Mutating a minibinder against Arabidopsis At4g26485

The target is the uncharacterized protein At4g26485 from Arabidopsis thaliana.

Target sequence: MEISEKWIRHYSSTHKILLVGEGNFSFSLCLASAFGSAMNITATSLDSEDELSIKYMDAVDNINILKRYGCDIQHEVDVHTMSFDNSLSLQRYDRIVFNFPHAGSRFFGRELSSRAIESHKELVRGFLENAKEMLEEDGEIHITHKTTYPFSDWGIKKLGKGEGLKLLKKSKFELSHYPGYITKRGSGGRRSDDYFPVGECSTYMFTQS

Starting binder: MLTKKEFEQLIRNIDWMIKFADDPEELIAEIREMLDEHKEEGKLDDEFYDKAMQMVAEAEEEWEEEQ

Predicted starting complex, target first:
Amino acid sequence: MEISEKWIRHYSSTHKILLVGEGNFSFSLCLASAFGSAMNITATSLDSEDELSIKYMDAVDNINILKRYGCDIQHEVDVHTMSFDNSLSLQRYDRIVFNFPHAGSRFFGRELSSRAIESHKELVRGFLENAKEMLEEDGEIHITHKTTYPFSDWGIKKLGKGEGLKLLKKSKFELSHYPGYITKRGSGGRRSDDYFPVGECSTYMFTQS
Amino acid sequence: MLTKKEFEQLIRNIDWMIKFADDPEELIAEIREMLDEHKEEGKLDDEFYDKAMQMVAEAEEEWEEEQ
């Protein structure tokens, strides 16, 4: 049976896709819905299954739908060590995606301090260091991040260059291009499942040099 | 010195962060320290600094009234 290729923005149903740092798994579900399948999608979260059920009302339901689409779901995946994780490192990916990297905090909203900025930059650096080892030939690493001041000071392009990666493209991110994607705070407190407005953002797309 | 656009972005981000904070008291203290640092580094002139500090004070007052 031939299945026609489906696209949503930068992602094809034929791409082997690794999604890291999922919250409520709605981005993964959006891709799976657009493709009619998740056989090529590996969707991961730092949170345990139990933590997800506490943080997000809809995460368990979204995961169950993803599993029916054939998605590989992994919990407790740390971007700093994922390239050494046997469940992930046995294949290479055409797209490795980290939307809205966040170092975690009981006090969400501390991103303006110098210490928080450095922690977030270290998170992104660790992600890039691991992800570059997991790419297929001509694969891309995608980071979606706010482009407004002071989040612009994270220097995503510079971090990629520091890991020997080349910025292929920087594309404006529009939430409306991803039906069903709902960004949540994920703070772990009573407001963890609240909507998180993203503002002006871009997707930074890196490739091997 | 921040451009007018960068300053407006900063103010909007500060306002949003205070609004969504689980514990705004600690956040507000950190924001004031950051604004002081920006002024000392020449990123904010007196006018921008005063406007930012006023907005933070108003946000703090609104939070206190909700307690």

Every structure and outcome here reflects a computed view of the interface, not a laboratory measurement.

1. What happens when the starting binder takes Q to E at position 9, M to A at position 17 and L to E at position 27? Prediction: Predicted affinity is higher. In helix 2, E27 hydrogen-bonds to the backbone of target F108 and G109, which leucine's side chain cannot do. In helix 1, the small A17 meets target F108 instead of G109 through L112, while E9 keeps glutamine's contacts. The new bonds may help, though no mutation is isolated. This candidate becomes the parent, the running best on which further mutations are made and judged.

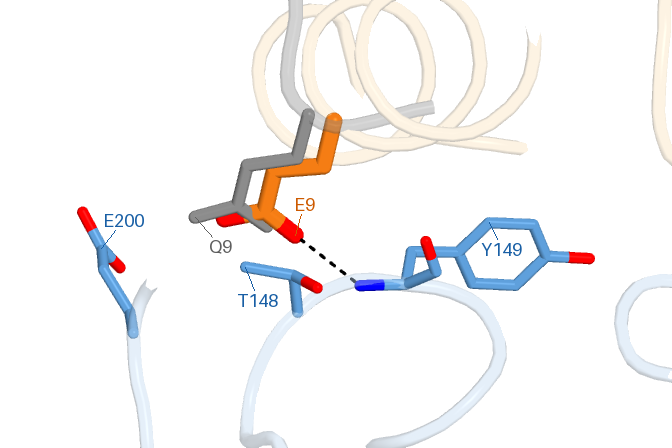
Q to E at position 9, with the old side chain gray, the new one orange and target T148, Y149 and E200 blue. These views use one predicted model apiece and draw its polar contacts as dashes; the text goes by what most predictions agree on, which may be fewer bonds.

2. How do E to Q at position 6, N to Q at position 13 and P to M at position 24 affect the parent? Prediction: Predicted affinity is about the same, so the parent stays. Binder Q6 still touches target Y149. The longer Q13 rests against target L112 and F151 but loses asparagine's hydrogen bonds, suggesting that these are dispensable. Position 24 makes no lasting contact either way.

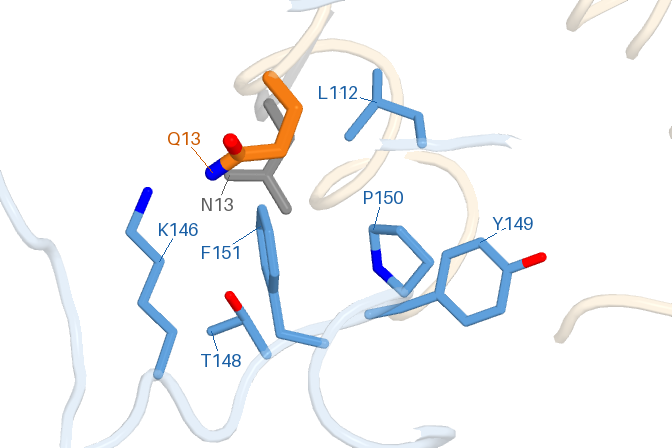
N to Q at position 13, with target L112, T148, Y149 and F151.

3. What follows from I to F at position 14, W to M at position 16 and F to Y at position 20? Prediction: There is little change in predicted affinity. The larger F14 reaches target F108 and L112, while M16 and Y20 both preserve contact with target P197. The added packing along helix 1 brings no net benefit in this combination, and the parent stands.

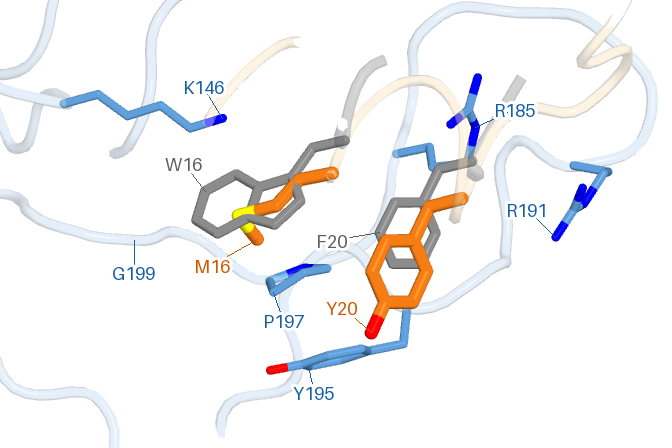
F to Y at position 20 and W to M at position 16, with target R185, R191 and P197.

4. How does a candidate with A to H at position 17, D to W at position 22 and E to Q at position 30 fare? Prediction: Its predicted affinity is slightly lower, and it is set aside. Neutral Q30 cannot keep the salt bridge to target R110, a possible cost. H17 still meets target F108, and loop residue 22 moves from target R191 to R190. The whole binder also shifts, blurring the cause.

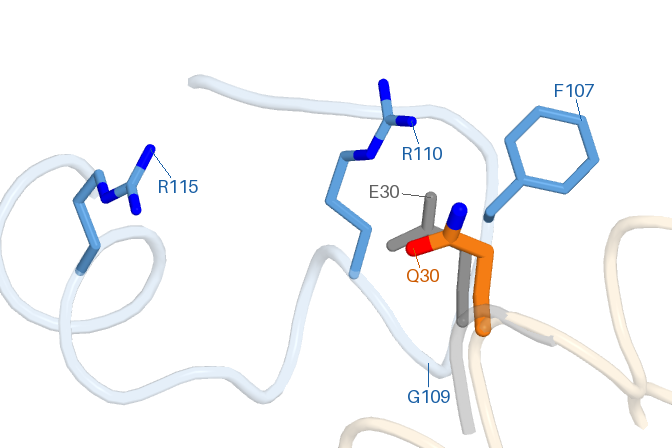
E to Q at position 30, with target F107, G109 and R110.

5. What about E to V at position 6, A to V at position 17 and D to G at position 22? Prediction: Predicted affinity holds roughly level, and the parent is kept. The binder settles differently, with V17 against target P150 and F151 instead of F108. G22 leaves target R191 for a backbone hydrogen bond with G109, while V6 stays on target Y149. The new contacts may simply offset the lost ones.

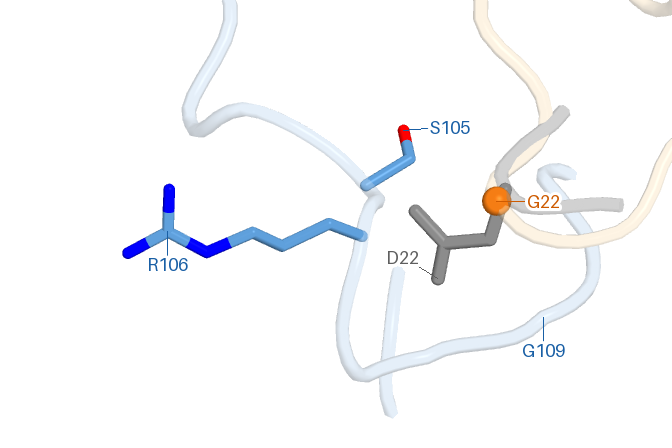
D to G at position 22, with target S105, R106 and G109 and the old binder laid onto the new pose.

6. What is the effect of F to Q at position 20, E to M at position 26 and E to F at position 27? Prediction: The candidate has lower predicted affinity and is dropped. Q20 loses the ring's contact with target P197, M26 loses the salt bridge to target R106, and F27 touches target F108 and G109 without bonding to their backbone. Any of these losses could contribute.

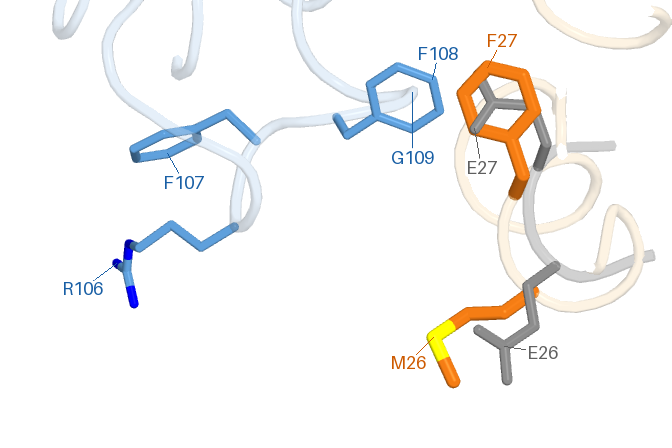
E to F at position 27 and E to M at position 26, with target R106, F107, F108 and G109.

7. Where do E to S at position 9, F to Y at position 20 and E to Y at position 37 lead? Prediction: Predicted affinity is much lower, so the parent remains. The short S9 loses contact with target T148 and the bond to Y149's backbone. Y37 trades a salt bridge with target R115 for a hydrogen bond and packing. Y20 still touches target P197 and is tolerated in candidate 3, which casts suspicion on the other mutations.

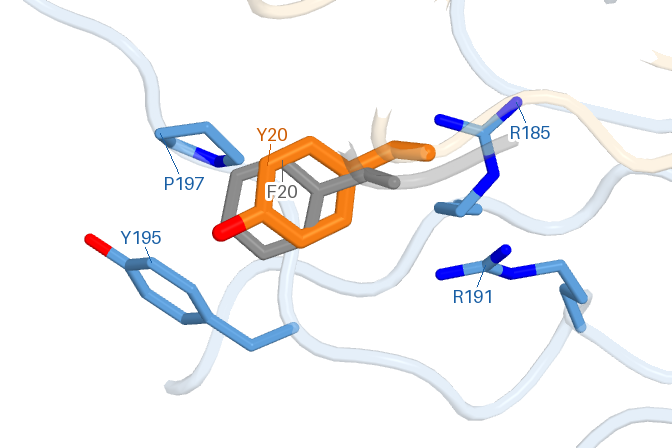
F to Y at position 20, with target R185, R191, Y195 and P197.

8. What comes of D to Y at position 22, H to L at position 38 and K to M at position 43? Prediction: Candidate and parent have similar predicted affinity, and the parent stays. L38 and M43 give up hydrogen bonds to target Y149 and S114, respectively. As the binder repositions, Y22 leaves target R191 and bonds to R106 and the R185 backbone, perhaps compensating.

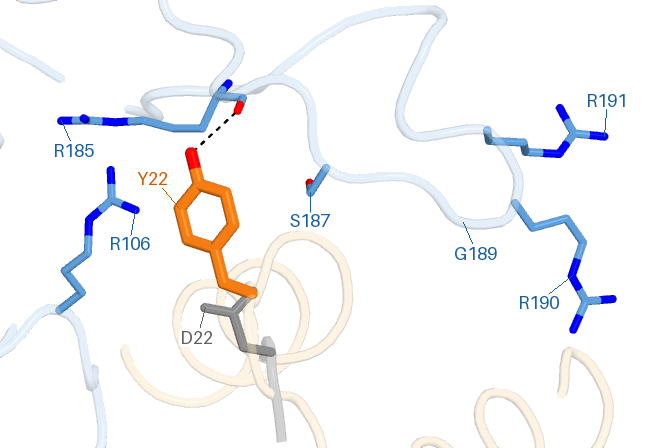
D to Y at position 22, with target R106, R185 and R191.

9. How does the parent respond to I to V at position 14, E to Q at position 37 and E to Y at position 41? Prediction: Predicted affinity hardly moves, and nothing is adopted. Q37 loses the salt bridge to target R115, and both Q37 and Y41 lose hydrogen bonds to target S114. V14 gains contact with target F108. These polar links late in helix 2 appear replaceable.

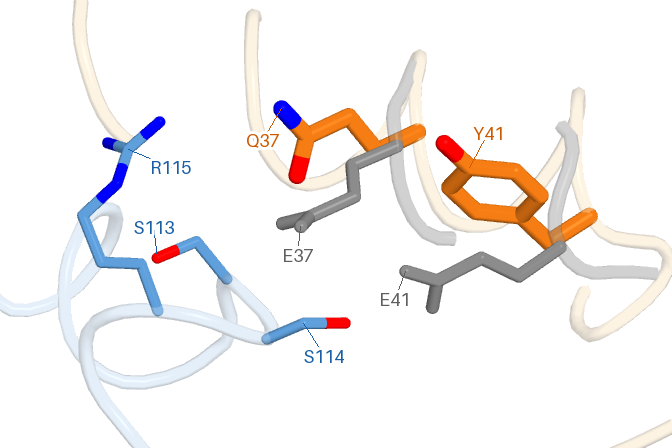
E to Q at position 37 and E to Y at position 41, with target S113, S114 and R115.

10. What results from W to L at position 16, F to I at position 20 and H to Y at position 38? Prediction: Predicted affinity is essentially unchanged, leaving the parent in place. L16 and I20 move from target P197 to V198 and R185, respectively, so aromatic rings seem optional here. Y38 still lies against target Y149, but its hydrogen bond goes to the target's L112 backbone.

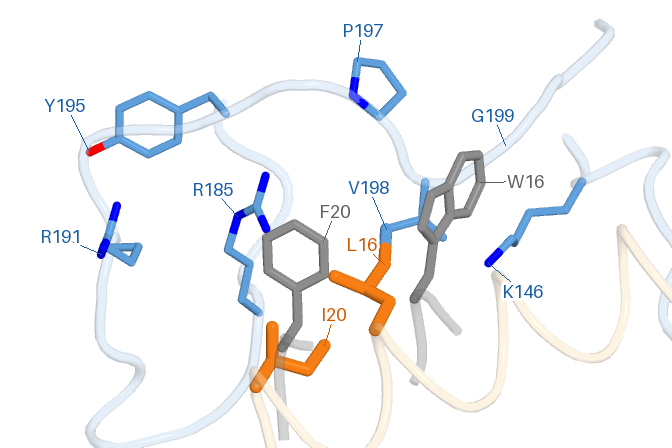
F to I at position 20 and W to L at position 16, with target R185, P197 and V198.

11. What happens with D to Y at position 22, E to Y at position 26 and E to Y at position 37? Prediction: The parent is retained, as predicted affinity is comparable. Salt bridges to target R106 and R115 disappear, but Y22 and Y37 lie against those same arginines, and Y26 stays on target F107. Packing by the broad rings may make up for the lost charge pairs.

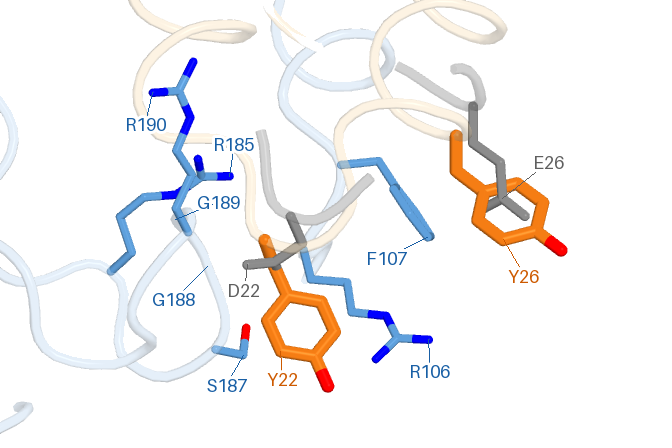
D to Y at position 22 and E to Y at position 26, with target R106, F107, S187 and G189.

12. How do L to K at position 2, F to E at position 20 and M to T at position 34 perform? Prediction: They give far lower predicted affinity and are discarded. K2 and E20 form salt bridges to target D153 and R190, and T34 bonds to the target's G109 backbone. However, position 20 leaves target P197. New polar contacts may not repay the cost of shedding water and losing hydrophobic packing.

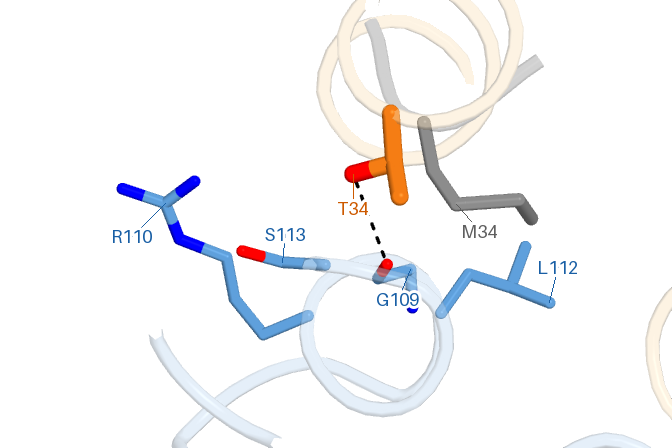
M to T at position 34, with target G109, R110, L112 and S113.

13. What about E to Q at position 6, N to Q at position 13, M to V at position 34 and H to Y at position 38? Prediction: Predicted affinity is higher, and this candidate becomes the parent. V34 touches target R110 and S113, leaving L112. Y38 now spans target L112 and Y149 and bonds to the L112 backbone. Q6 and Q13 make the same contacts as in candidate 2. That pair and Y38 both appear in earlier neutral candidates, so the gain may come from V34 or from the combination.

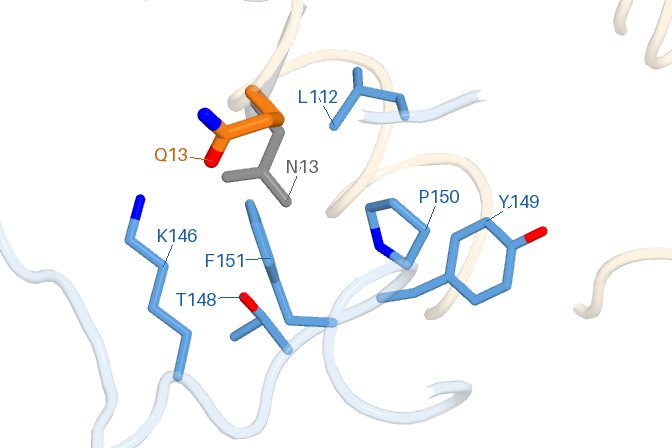
N to Q at position 13, with target L112, Y149, P150 and F151.

14. What follows from E to G at position 9, F to Q at position 20 and E to K at position 27? Prediction: A much lower predicted affinity leaves the parent in place. The binder shifts, and G9 only grazes target Y149. K27 loses the bonds to the target's F108 and G109 backbone and brings positive charge toward an arginine-bearing stretch, plausibly a poor match. Q20 gains backbone bonds to target R185 and R191, apparently too little to compensate.

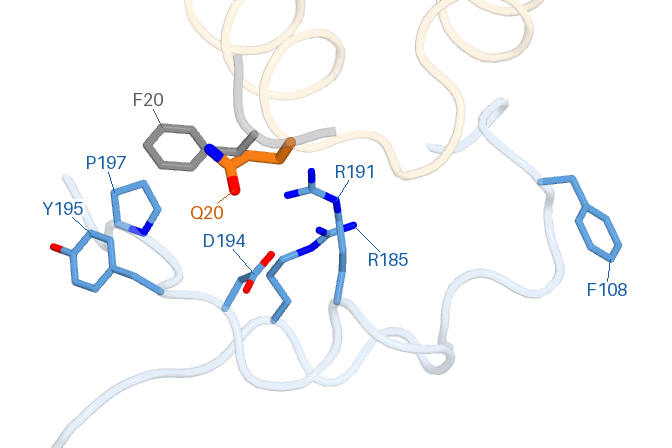
F to Q at position 20, with target F108, R185 and R191.

15. How does a candidate with I to F at position 14, F to Y at position 20 and I to V at position 31 fare? Prediction: It has higher predicted affinity and becomes the parent. F14 rests on target G109 and L112, and Y20 on target F196 and P197, where their predecessors made only glancing contacts. The smaller V31 recedes from target G109. Since F14 and Y20 bring no gain in candidate 3, context seems important, and V31 may make room for the F14 ring.

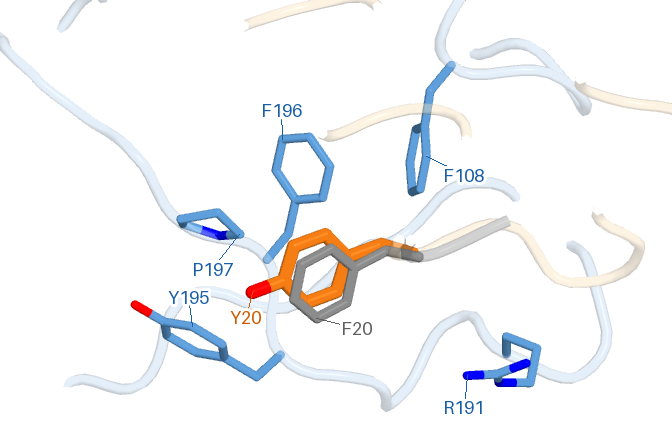
F to Y at position 20, with target F108, F196 and P197.

16. What is the effect of E to D at position 9, F to W at position 14 and E to I at position 30? Prediction: Predicted affinity is far lower, and the parent stays. I30 loses the salt bridge to target R110, and the bulkier W14 keeps target L112 but loses G109. The shorter D9 retains glutamate's contacts. Binder E26 also parts from target R106, so weakened charge pairing may contribute.

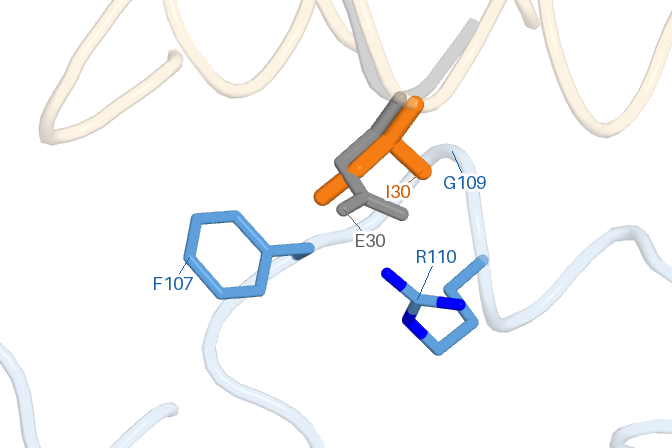
E to I at position 30, with target F107, G109 and R110.

17. Where do W to D at position 16, E to D at position 26, E to S at position 27 and E to W at position 30 lead? Prediction: The result is much lower predicted affinity, and none is kept. D16 loses tryptophan's packing on target P197 and G199. Positions 26, 27 and 30 all leave target F107, and their salt bridges to target R106 and R110 vanish. D26 is still acidic, suggesting that reach matters as well as charge.

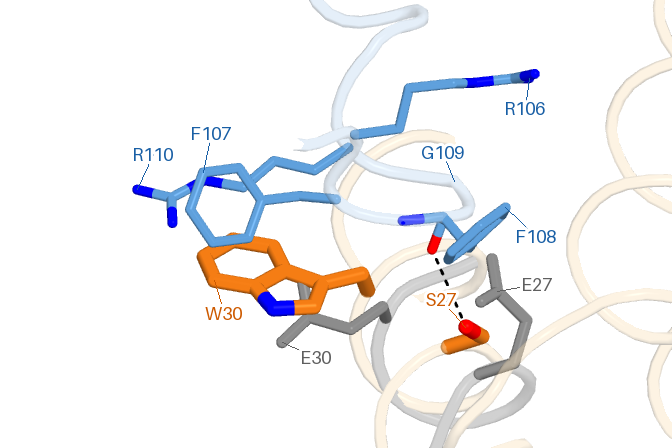
E to S at position 27 and E to W at position 30, with target F107, F108 and R110.

18. What comes of D to Y at position 22, E to I at position 27 and K to Y at position 43? Prediction: Predicted affinity is far lower, so the parent stands. In the parent, D22 pairs with target R185 and R191, E27 bonds to the target backbone, and K43 bonds to target S114. The candidate cannot be placed reliably, so its contacts offer no explanation.

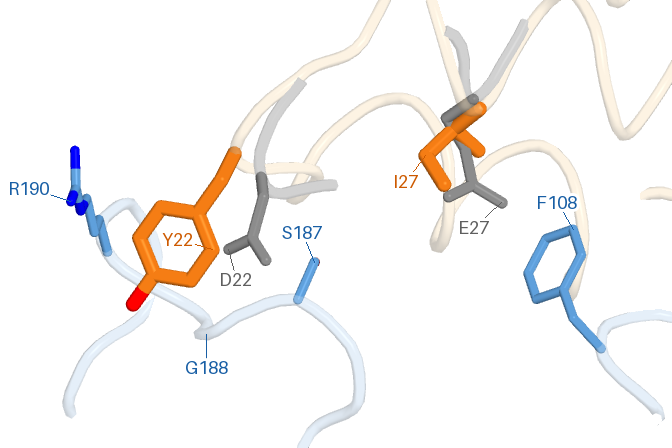
D to Y at position 22 and E to I at position 27, with target F108, S187, G188 and R190 and the old binder laid onto the new pose.

19. What happens with F to Y at position 14, Y to M at position 20 and Y to F at position 38? Prediction: This candidate is much lower in predicted affinity and is not adopted. Lacking the hydroxyl, F38 loses the bond to the target's L112 backbone and most of its packing. M20 leaves target F196 and P197 for D194. These losses seem to outweigh new hydrogen bonds, including one from Y14 to the target's G109 backbone.

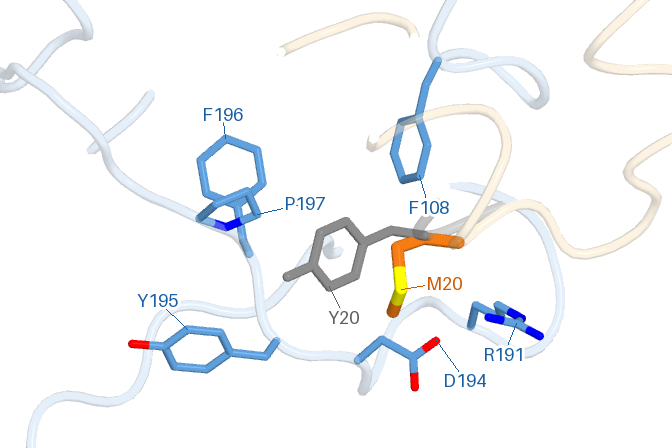
Y to M at position 20, with target D194, F196 and P197.

The best design is candidate 15, which also carries the mutations of candidates 1 and 13. Its predicted affinity is far higher than the starting binder's, and its interface is modelled with confidence.

Final binder: MLTKKQFEELIRQFDWAIKYADDPEEEIAEVREVLDEYKEEGKLDDEFYDKAMQMVAEAEEEWEEEQ

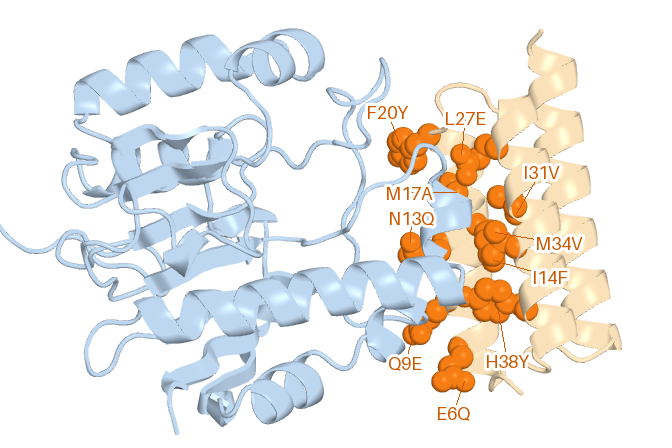
The final complex, with the target pale blue, the binder pale orange and side chains that differ from the start as orange spheres.

Because mutations come in groups, preferences at single positions are inferences. In helix 1, the predictions favor F14 against target G109 and L112, a small A17 against target F108, and W16 and Y20 around target P197, with F14 and Y20 paying off in a design that also has V31. Binder L2, Q6, E9 and L10 gather around target Y149, and Q13 meets target F151.

Along the loop and helix 2, they favor acidic side chains facing arginines: D22 for target R185 and R191, E26 for target R106, and E30, E33 and E37 for target R110. Positions 22, 26 and 37 can also tolerate tyrosine. Backbone hydrogen bonds are favored too, from E27 to target F108 and G109 and from Y38 to target L112, alongside a compact V34.

The predictions argue against replacing E27 or E30, shortening E9, or putting Q, E or M at position 20. Every candidate with such a mutation has lower predicted affinity than its parent, even when it gains new polar contacts.